# A nanobody interface with holo-[acyl-carrier-protein] synthase

The target is holo-[acyl-carrier-protein] synthase from candidate division TM6 bacterium RIFCSPHIGHO2_12_FULL_32_22.

Target sequence: MQIKIGCDLVNIERFKKSLENGGNLFLEKIFSPEELKNRNKIESLAGLFAAKEATFKALDITTDNWLNIRILKQKSGKPYLILDSIDLNFEYSCDISISHDGIYALAFVTFLIRE

Starting nanobody, numbered sequentially along the chain: QVQLQESGGGLVQAGGSLRLSCAASGGTLSNGVMAWFRQAPGKAREFAAGISLSDGSTDYEDSVKGRFTISRDNAKNTMYLQMNSLKPEDTAVYYCAANRRTNSEFMRLEDFYQYWGKGTQVTVSS

Computed backbone of the complex, before any changes:
């Protein structure tokens, strides 16, 4: 049994500037329409970005997988991670946590790998 | 890559039974999650039954509960759906779905599943 952890800390103002510079092309490269639904605050988008970066770190995969990782919300508002088209070739469970306070957004992703 | 192949579909009279099989190849699913989804003509694909391969726990859509039984064999790469007391409204294409991810709390979510079969037709005549 093995644990893989990723975390990422995003400066919200720097993220906002990146979004302004890249416009809709940047948004569409990083986020699916489902992820953008009901997420119109900059700190929420920064948290989502942090969660995807945390996932890249935990799995040691390239950043051209932005749209192959979706962070969706349950009816309770709790986030959950979906991996699309990423075949990990092992059995695992996965959970995430996202928070923001002040000028930072923070995400943690954990994978518990069996076999 | 895991590949899923359904079998066992066909035409059956109302009140009859069918057993669907889903064989997985191209990888191990010893502890993942598997499910059956179905799509009636002109409708969205919906969850029918699911099973956690790690602890054997199952879940069923209300309309099939008590009539359908999901199971796996001891070889651990084949899942079955025993469908009893079939009704015309059970007519649909039945899809096998799977994920190596063991988070069975997402069993009902179509988006959770990474691997899908091509489907098998079940037709229940009145």
């Amino acid at each position: 049994m093995q644990i893989k952890i990723g975390c990422d800390l995003v400066n919200i103002e720097r993220f906002k500037k990146s979004l302004e510079n890249g416009g809709n092309l940047f948004l569409e490269k990083i986020f699916s329409p489902e992820e953008l639904k009901n997420r119109n605050k900059i700190e929420s988008l920064a948290g989502l970005f942090a969660a995807k970066e945390a996932t890249f770190k935990a799995l040691d995969i390239t950043t051209d997988n932005w749209l192959n990782i979706r962070i969706l919300k349950q009816k309770s508002g709790k986030p959950y991670l979906i991996l699309d088209s990423i075949d990990l070739n092992f059995e695992y469970s996965c959970d995430i946590s996202i928070s923001h306070d002040g000028i930072y957004a923070l995400a943690f992703v954990t994978f518990l790998i069996r076999e | 890559q895991v590949q899923l192949q359904e079998s066992g579909g066909g035409l059956v009279q109302a009140g009859g039974s069918l057993r669907l099989s889903c064989a997985a190849s191209g990888g191990t699913l010893s502890n993942g999650v598997m499910a059956w989804f179905r799509q009636a003509p002109g409708k969205a694909r919906e969850f029918a039954a699911g099973i956690s391969l790690s602890d054997g726990s199952t879940d069923y859509e209300d309309s099939v509960k008590g009539r359908f039984t999901i199971s796996r064999d001891n070889a651990k790469n084949t899942m079955y759906l025993q469908m009893n007391s079939l009704k015309p409204e059970d007519t649909a294409v039945y899809y096998c779905a799977a994920n190596r991810r063991t988070n069975s709390e997402f069993m009902r979510l179509e988006d959770f599943y990474q691997y899908w079969g091509k489907g098998t037709q079940v037709t229940v005549s009145s």

All structures and outcomes described here come from computational prediction and assessment of the interface, not from measurement.

## CDR3 beside target Tyr80 and Ile82

Trial 1 introduces L109F in the binder's CDR3, where leucine rests against target Tyr80. Following this mutation, the binder is predicted to bind more weakly than the starting design, which remains the running best. The variant cannot be placed reliably on the target, so its contacts are unknown. A rigid ring may fit against the tyrosine less readily than leucine does.

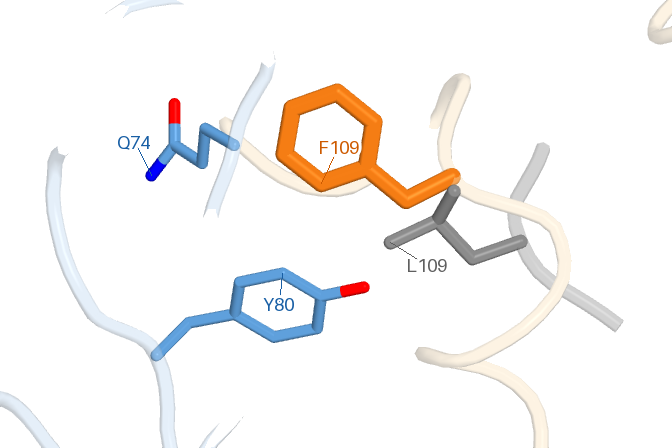
L109F beside target Gln74 and Tyr80, with the old side chain in gray, the new one in orange and target residues in blue. The close-ups each come from a single predicted structure, whose polar contacts are dashed; the text follows the consensus of the predictions, so the two can differ.

Trial 2 makes F112Y, adding a hydroxyl to a CDR3 ring that only grazes target Ile82. With F112Y, the binder is expected to bind less tightly. No dependable arrangement of the complex emerges, but a polar group could be costly beside isoleucine, whose side chain offers no hydrogen-bonding partner.

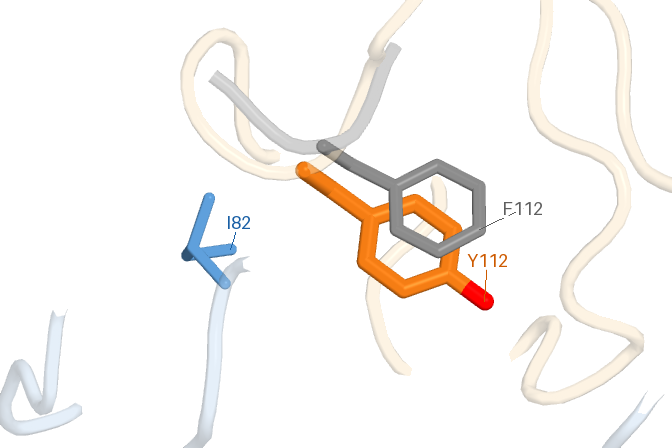
F112Y beside target Ile82.

## CDR1 and CDR3 along the target's strands

Trial 3 makes G32Y in CDR1, where glycine has only marginal contact with target Glu91. With tyrosine here, the binder ends up binding far worse in the prediction. Its position on the target is uncertain. The loop may need glycine's small size, or the backbone angles that glycine alone adopts easily.

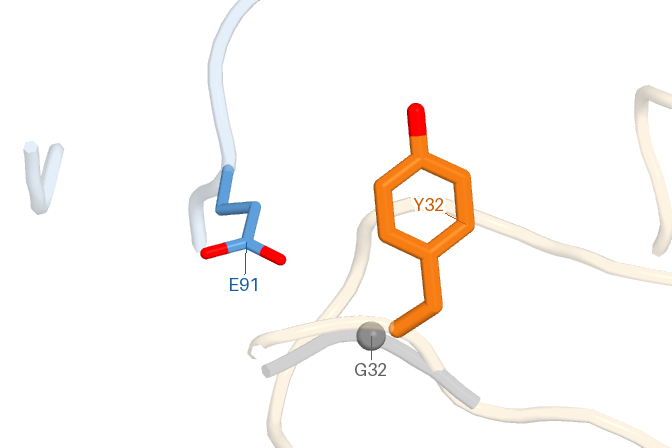
G32Y near target Glu91, with the variant superimposed on the earlier design's pose.

Trial 4 introduces T102L in CDR3. The threonine lies against target Tyr92, pairs with it backbone to backbone, and also hydrogen-bonds to that backbone through its side chain. For predicted binding, T102L is harmful. The new contacts are unresolved, but leucine plausibly gives up the hydroxyl's bond without gaining enough packing in return.

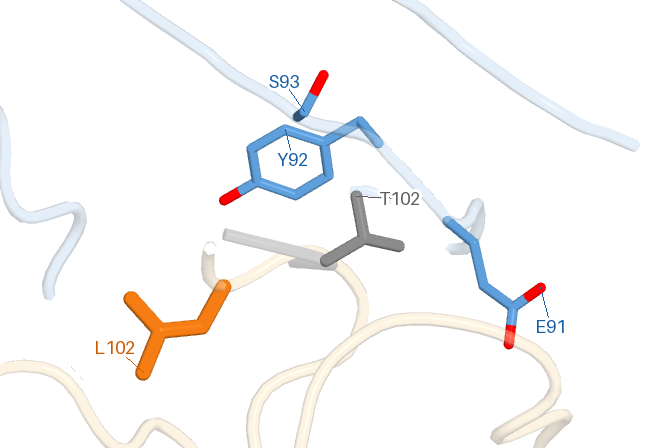
T102L overlaid on the earlier design's pose, beside target Glu91, Tyr92 and Ser93.

Trial 5, D111A, removes a CDR3 carboxylate that forms a salt bridge with target Arg70 but also sits near the like charge of target Glu34. Following D111A, the modelled binder holds the target more weakly. Although no reliable structure results, the outcome suggests that the salt bridge is worth more than relief from the repulsion.

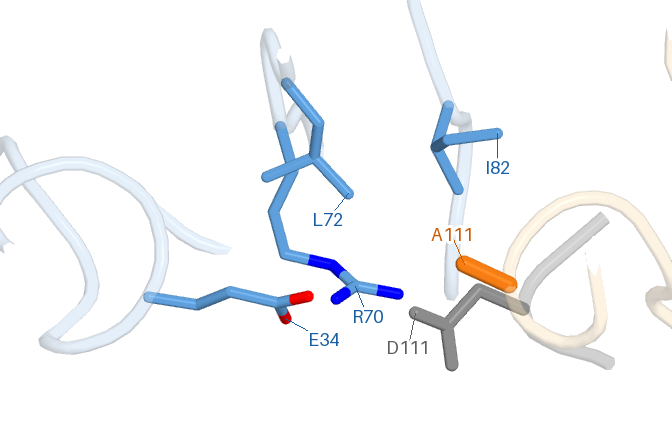
D111A among target Glu34, Arg70, Leu72 and Ile82.

Trial 6 combines L29F and G32D in CDR1, where both original residues merely brush target Glu91. With this pair, the binder is expected to bind far less tightly, and its placement is uncertain. Aspartate might repel the glutamate or strain the loop, while phenylalanine might crowd its neighbours. The two effects cannot be separated.

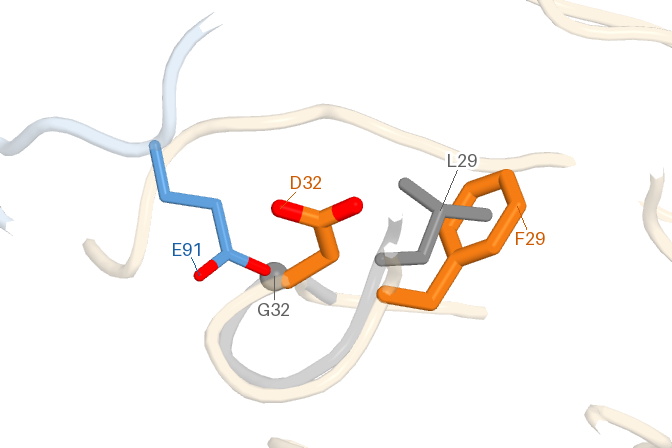
L29F and G32D near target Glu91, superimposed on the earlier design's pose.

Trial 7 pairs R100T with T102V in CDR3. Binder Arg100 forms a salt bridge with target Asp87 and lies along Asn89, Phe90 and Glu91; like binder Thr102, it pairs with the backbone of target Tyr92. As for computed binding, the variant ends up far worse. No trustworthy geometry is available, but threonine probably lacks arginine's reach, and valine has no hydroxyl to offer the target backbone.

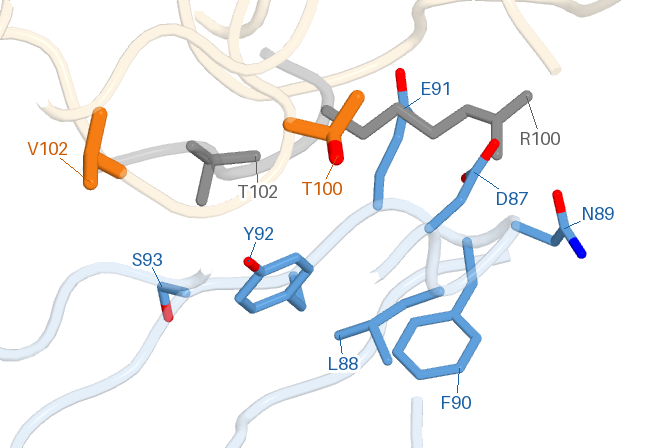
R100T and T102V overlaid on the earlier design's pose, along target Asp87 through Ser93.

Trial 8, still made from the starting design, combines T102W and Y115H in CDR3. Binder Thr102 engages target Tyr92, while binder Tyr115 leans on and hydrogen-bonds to target Asp87. For predicted binding, the pair is beneficial, and both mutations enter the running best.

Binder Trp102 keeps the backbone pairing and spreads across target Glu91, Tyr92, Ser93, Leu112 and Arg114. Binder His115 scarcely reaches target Asp87, and binder Asn103 gains a hydrogen bond to target Ser93. The broad indole ring may supply packing that leucine could not, although neither mutation is tested alone.

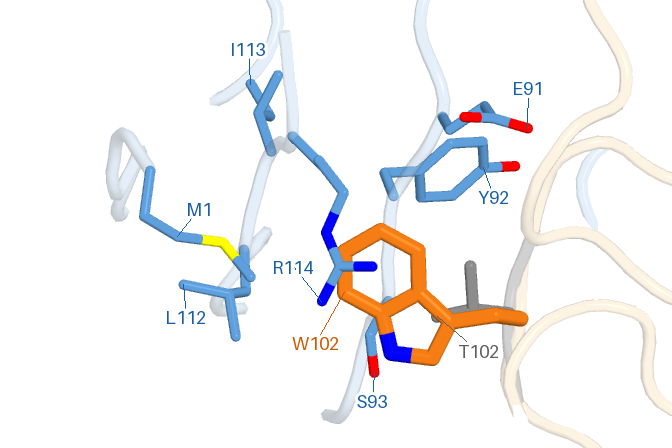
T102W with target residues including Glu91, Tyr92, Ser93, Leu112 and Arg114.

## The flanks and centre of the interface

Trial 9 makes F106E in CDR3, replacing a ring that sits against target Tyr80. Following F106E, the binder is predicted to bind much more weakly than the new running best. The complex is poorly defined. A likely explanation is that glutamate loses the aromatic packing and brings a charge that is costly to shield from water.

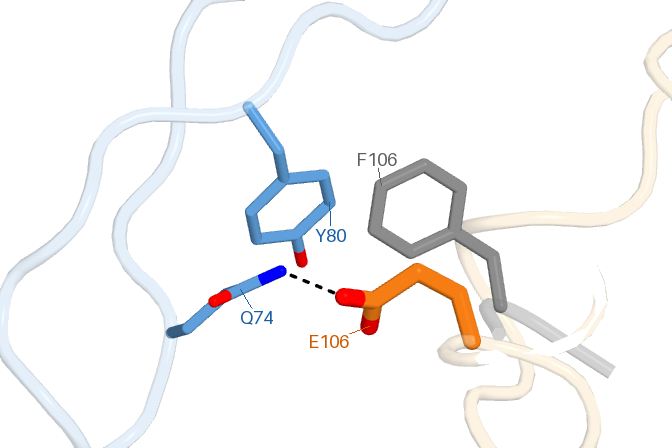
F106E beside target Gln74 and Tyr80.

Trial 10 introduces S30G in CDR1, where the serine's backbone hydrogen-bonds to target Glu91. With S30G, the binder is expected to bind far less tightly. Glycine retains only a faint contact, binder Asn31 and Arg100 lose their packing against target Glu91, and Arg100 also loses its backbone pairing with target Tyr92. Glycine's flexibility may loosen the loop and unsettle its neighbours, so a side chain can matter even where the backbone makes the contact.

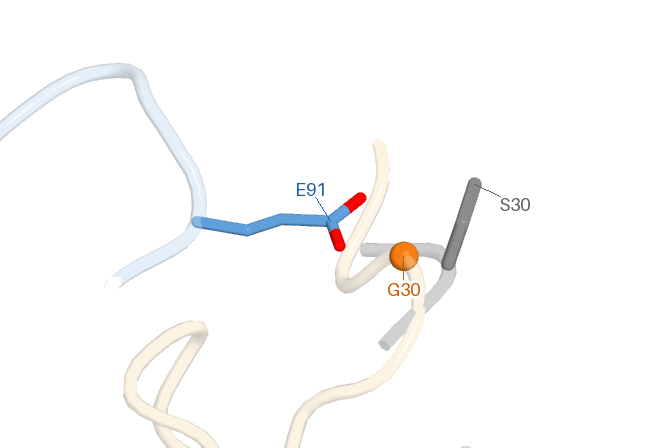
S30G beside target Glu91.

Trial 11 changes adjacent CDR3 arginines through R100Y and R101I. Binder Arg100 runs from target Asp87 to Tyr92, now with a hydrogen bond to the Leu88 backbone. Binder Arg101 rests on target Tyr92 and bonds to the backbones of Leu81 and Cys94. With both replaced, the modelled binder ends up binding far worse. Its contacts cannot be assigned, but neither replacement seems able to reproduce arginine's far-reaching hydrogen bonds.

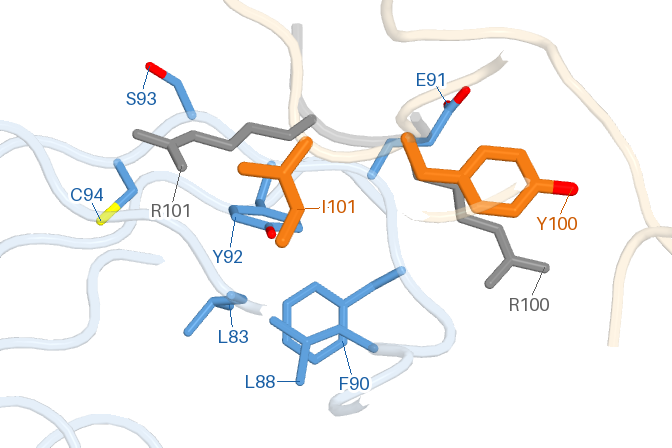
R100Y and R101I superimposed on the earlier design's pose, near target Leu83, Leu88 and Phe90 through Cys94.

Trial 12 combines F106D and Q114L in CDR3. Binder Phe106 contacts target Tyr80, and binder Gln114 hydrogen-bonds to the backbones of target Leu83 and Ile86. For computed binding, the combination is very harmful, and no clear binding mode emerges. Aspartate may share glutamate's drawback at position 106, and leucine cannot make the amide's hydrogen bonds, but the share of each is unknown.

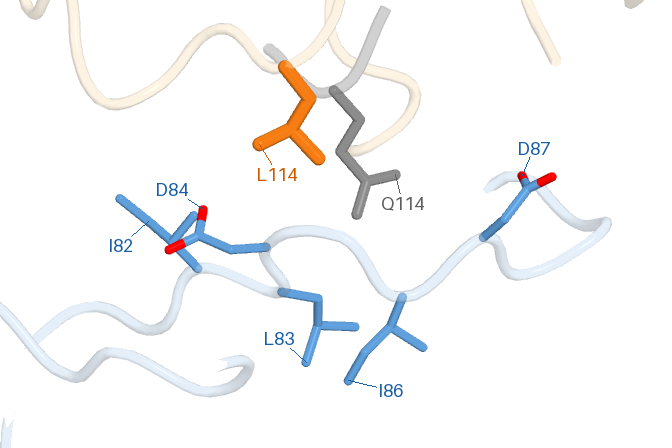
Q114L beside target Ile82, Leu83, Asp84, Ile86 and Asp87.

Trial 13 places two lysines in CDR1 through T28K and S30K. Binder Thr28 lies against target Glu91, to which the backbone of binder Ser30 is hydrogen-bonded. Following these mutations, the binder is predicted to bind more strongly, and both are carried forward.

Binder Lys30 preserves the backbone bond, whereas Lys28 only skims target Glu91 and Glu115. No new salt bridge appears, so the contacts do not explain the gain. Longer-range attraction between the lysines and these glutamates is one possibility.

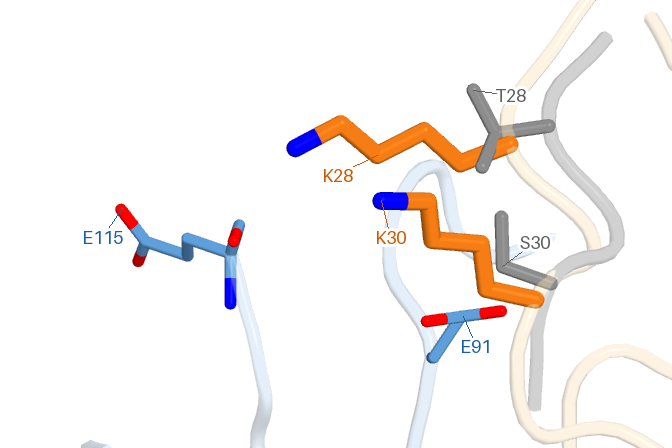
T28K and S30K near target Glu91 and Glu115.

## CDR3 along target Leu88 to Cys94

Trial 14 makes N99L and R100M in CDR3. Binder Asn99 has only slight contact with target Tyr92. In the running best, binder Arg100 lacks its earlier salt bridge but still bonds to the backbones of target Leu88 and Tyr92 and lines the residues between them. With these mutations, the binder is expected to bind much less tightly. The geometry is uncertain; methionine may miss arginine's polar tip, and leucine may disturb the loop's shape.

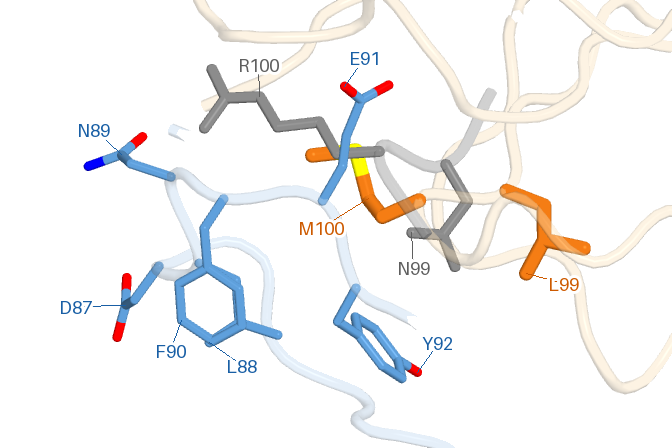
N99L and R100M along target Asp87 through Tyr92.

Trial 15 makes R100A alone, trimming the binder side chain that lies along target Asn89, Phe90 and Glu91 and bonds to the Leu88 backbone. As for this truncation, the binder ends up with far worse predicted binding. Its new contacts cannot be established, but the single mutation isolates the importance of Arg100. Since the salt bridge is already absent, the loss probably reflects packing, hydrogen bonding or overall charge.

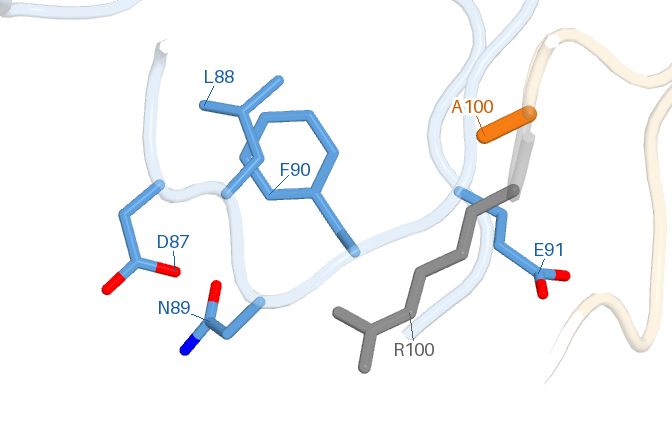
R100A beside target Asp87 through Glu91.

Trial 16 introduces R100K and R101K. Binder Arg100 spans target Leu88 to Tyr92, while binder Arg101 here contacts target Tyr92 and bonds to the Leu81 backbone. For predicted binding, the exchange is very harmful, despite conserving charge.

The lysines keep the hydrogen bonds to the target backbone, and new packing appears between binder Lys101 and target Cys94, and between binder Phe106 and target Gln74. However, binder Lys100 no longer lies against target Asn89 or Phe90. Further away, binder Asp111 loses its packing and salt bridge with target Arg70, and binder Gln114 loses its bond to target Ile86. Arginine's flat guanidinium group, at one or both positions, may help seat the whole loop.

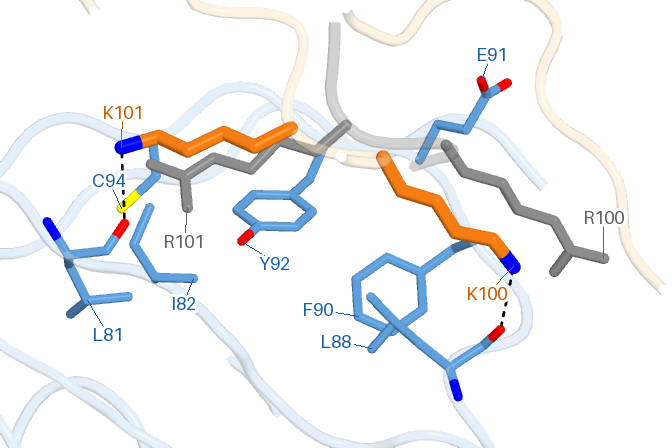
R100K and R101K with target residues including Leu81, Leu88, Phe90, Tyr92 and Cys94.

Trial 17 makes N103D in CDR3. The asparagine rests against target Ser93 and hydrogen-bonds both to it and to the backbone of Cys94. Following N103D, the modelled binder binds more strongly and becomes the running best. Aspartate keeps the same contacts, and binder Arg101 gains packing against target Cys94. A carboxylate of nearly the same shape may accept stronger hydrogen bonds or steady the positively charged stretch of loop beside it.

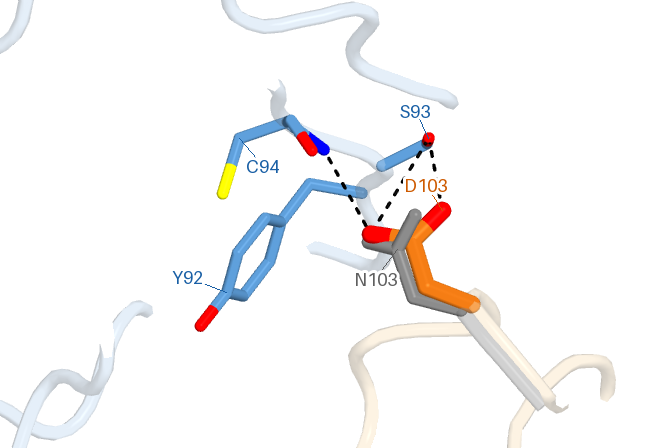
N103D beside target Tyr92, Ser93 and Cys94.

Trial 18 combines L29S in CDR1 with D103E in CDR3. Binder Leu29 hardly meets target Glu91, while binder Asp103 bonds to target Ser93 and Cys94. With this pair, the binder is expected to bind far less tightly, so the running best stands. No reliable placement is found. The longer glutamate may overshoot its partners, or serine may deprive CDR1 of internal hydrophobic support.

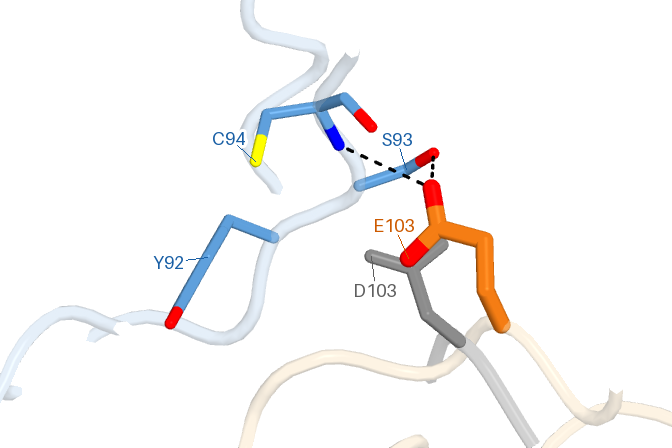
D103E beside target Tyr92, Ser93 and Cys94.

## The interface as a whole

The best design overall comes from trial 17 and carries T28K, S30K, T102W, N103D and Y115H. It is predicted to bind far better than the starting nanobody, and its interface is modelled with confidence.

Final sequence: QVQLQESGGGLVQAGGSLRLSCAASGGKLKNGVMAWFRQAPGKAREFAAGISLSDGSTDYEDSVKGRFTISRDNAKNTMYLQMNSLKPEDTAVYYCAANRRWDSEFMRLEDFYQHWGKGTQVTVSS

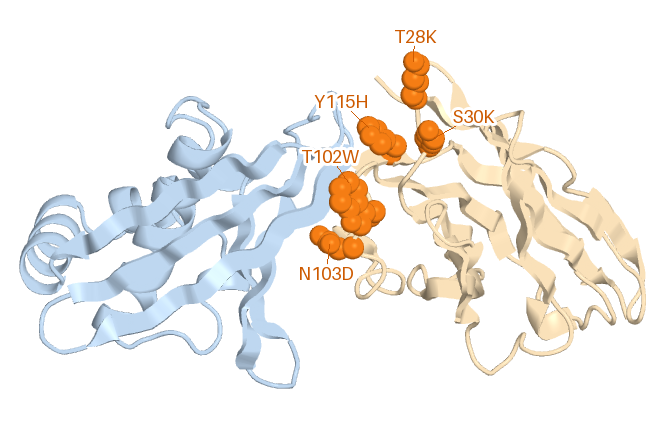
The final complex, with the target in pale blue, the binder in pale orange and side chains that differ from the start as orange spheres.

The predictions favor a binder whose CDR3 pairs with the target strand from Glu91 to Cys94. Binder positions 100 to 103 carry this contact. Arginine is clearly preferred at 100 and probably at 101, which is changed only together with 100. A broad tryptophan ring appears to suit 102, although its benefit is seen only alongside Y115H, and a short aspartate suits 103.

Around this centre, the favored binder keeps aromatic Phe106 and aliphatic Leu109 against target Tyr80, and nonpolar Phe112 against target Ile82. It retains acidic Asp111 opposite target Arg70 and, less certainly, the Gln114 amide facing the target backbone. In CDR1, near target Glu91, the predictions favor lysines at 28 and 30 as a pair, with Leu29 and Gly32 left in place. Binder Asn31 also bonds to that glutamate but is never varied.

The changes to avoid, by these predictions, are glycine at binder position 30, bulk at 32, an acid at 106, larger side chains at 109 and 112, and loss of the carboxylate at 111. Shortening Arg100 is strongly disfavored, as is exchanging the arginine pair for lysines, which suggests that this target needs the shape of these side chains and that charge alone is not enough.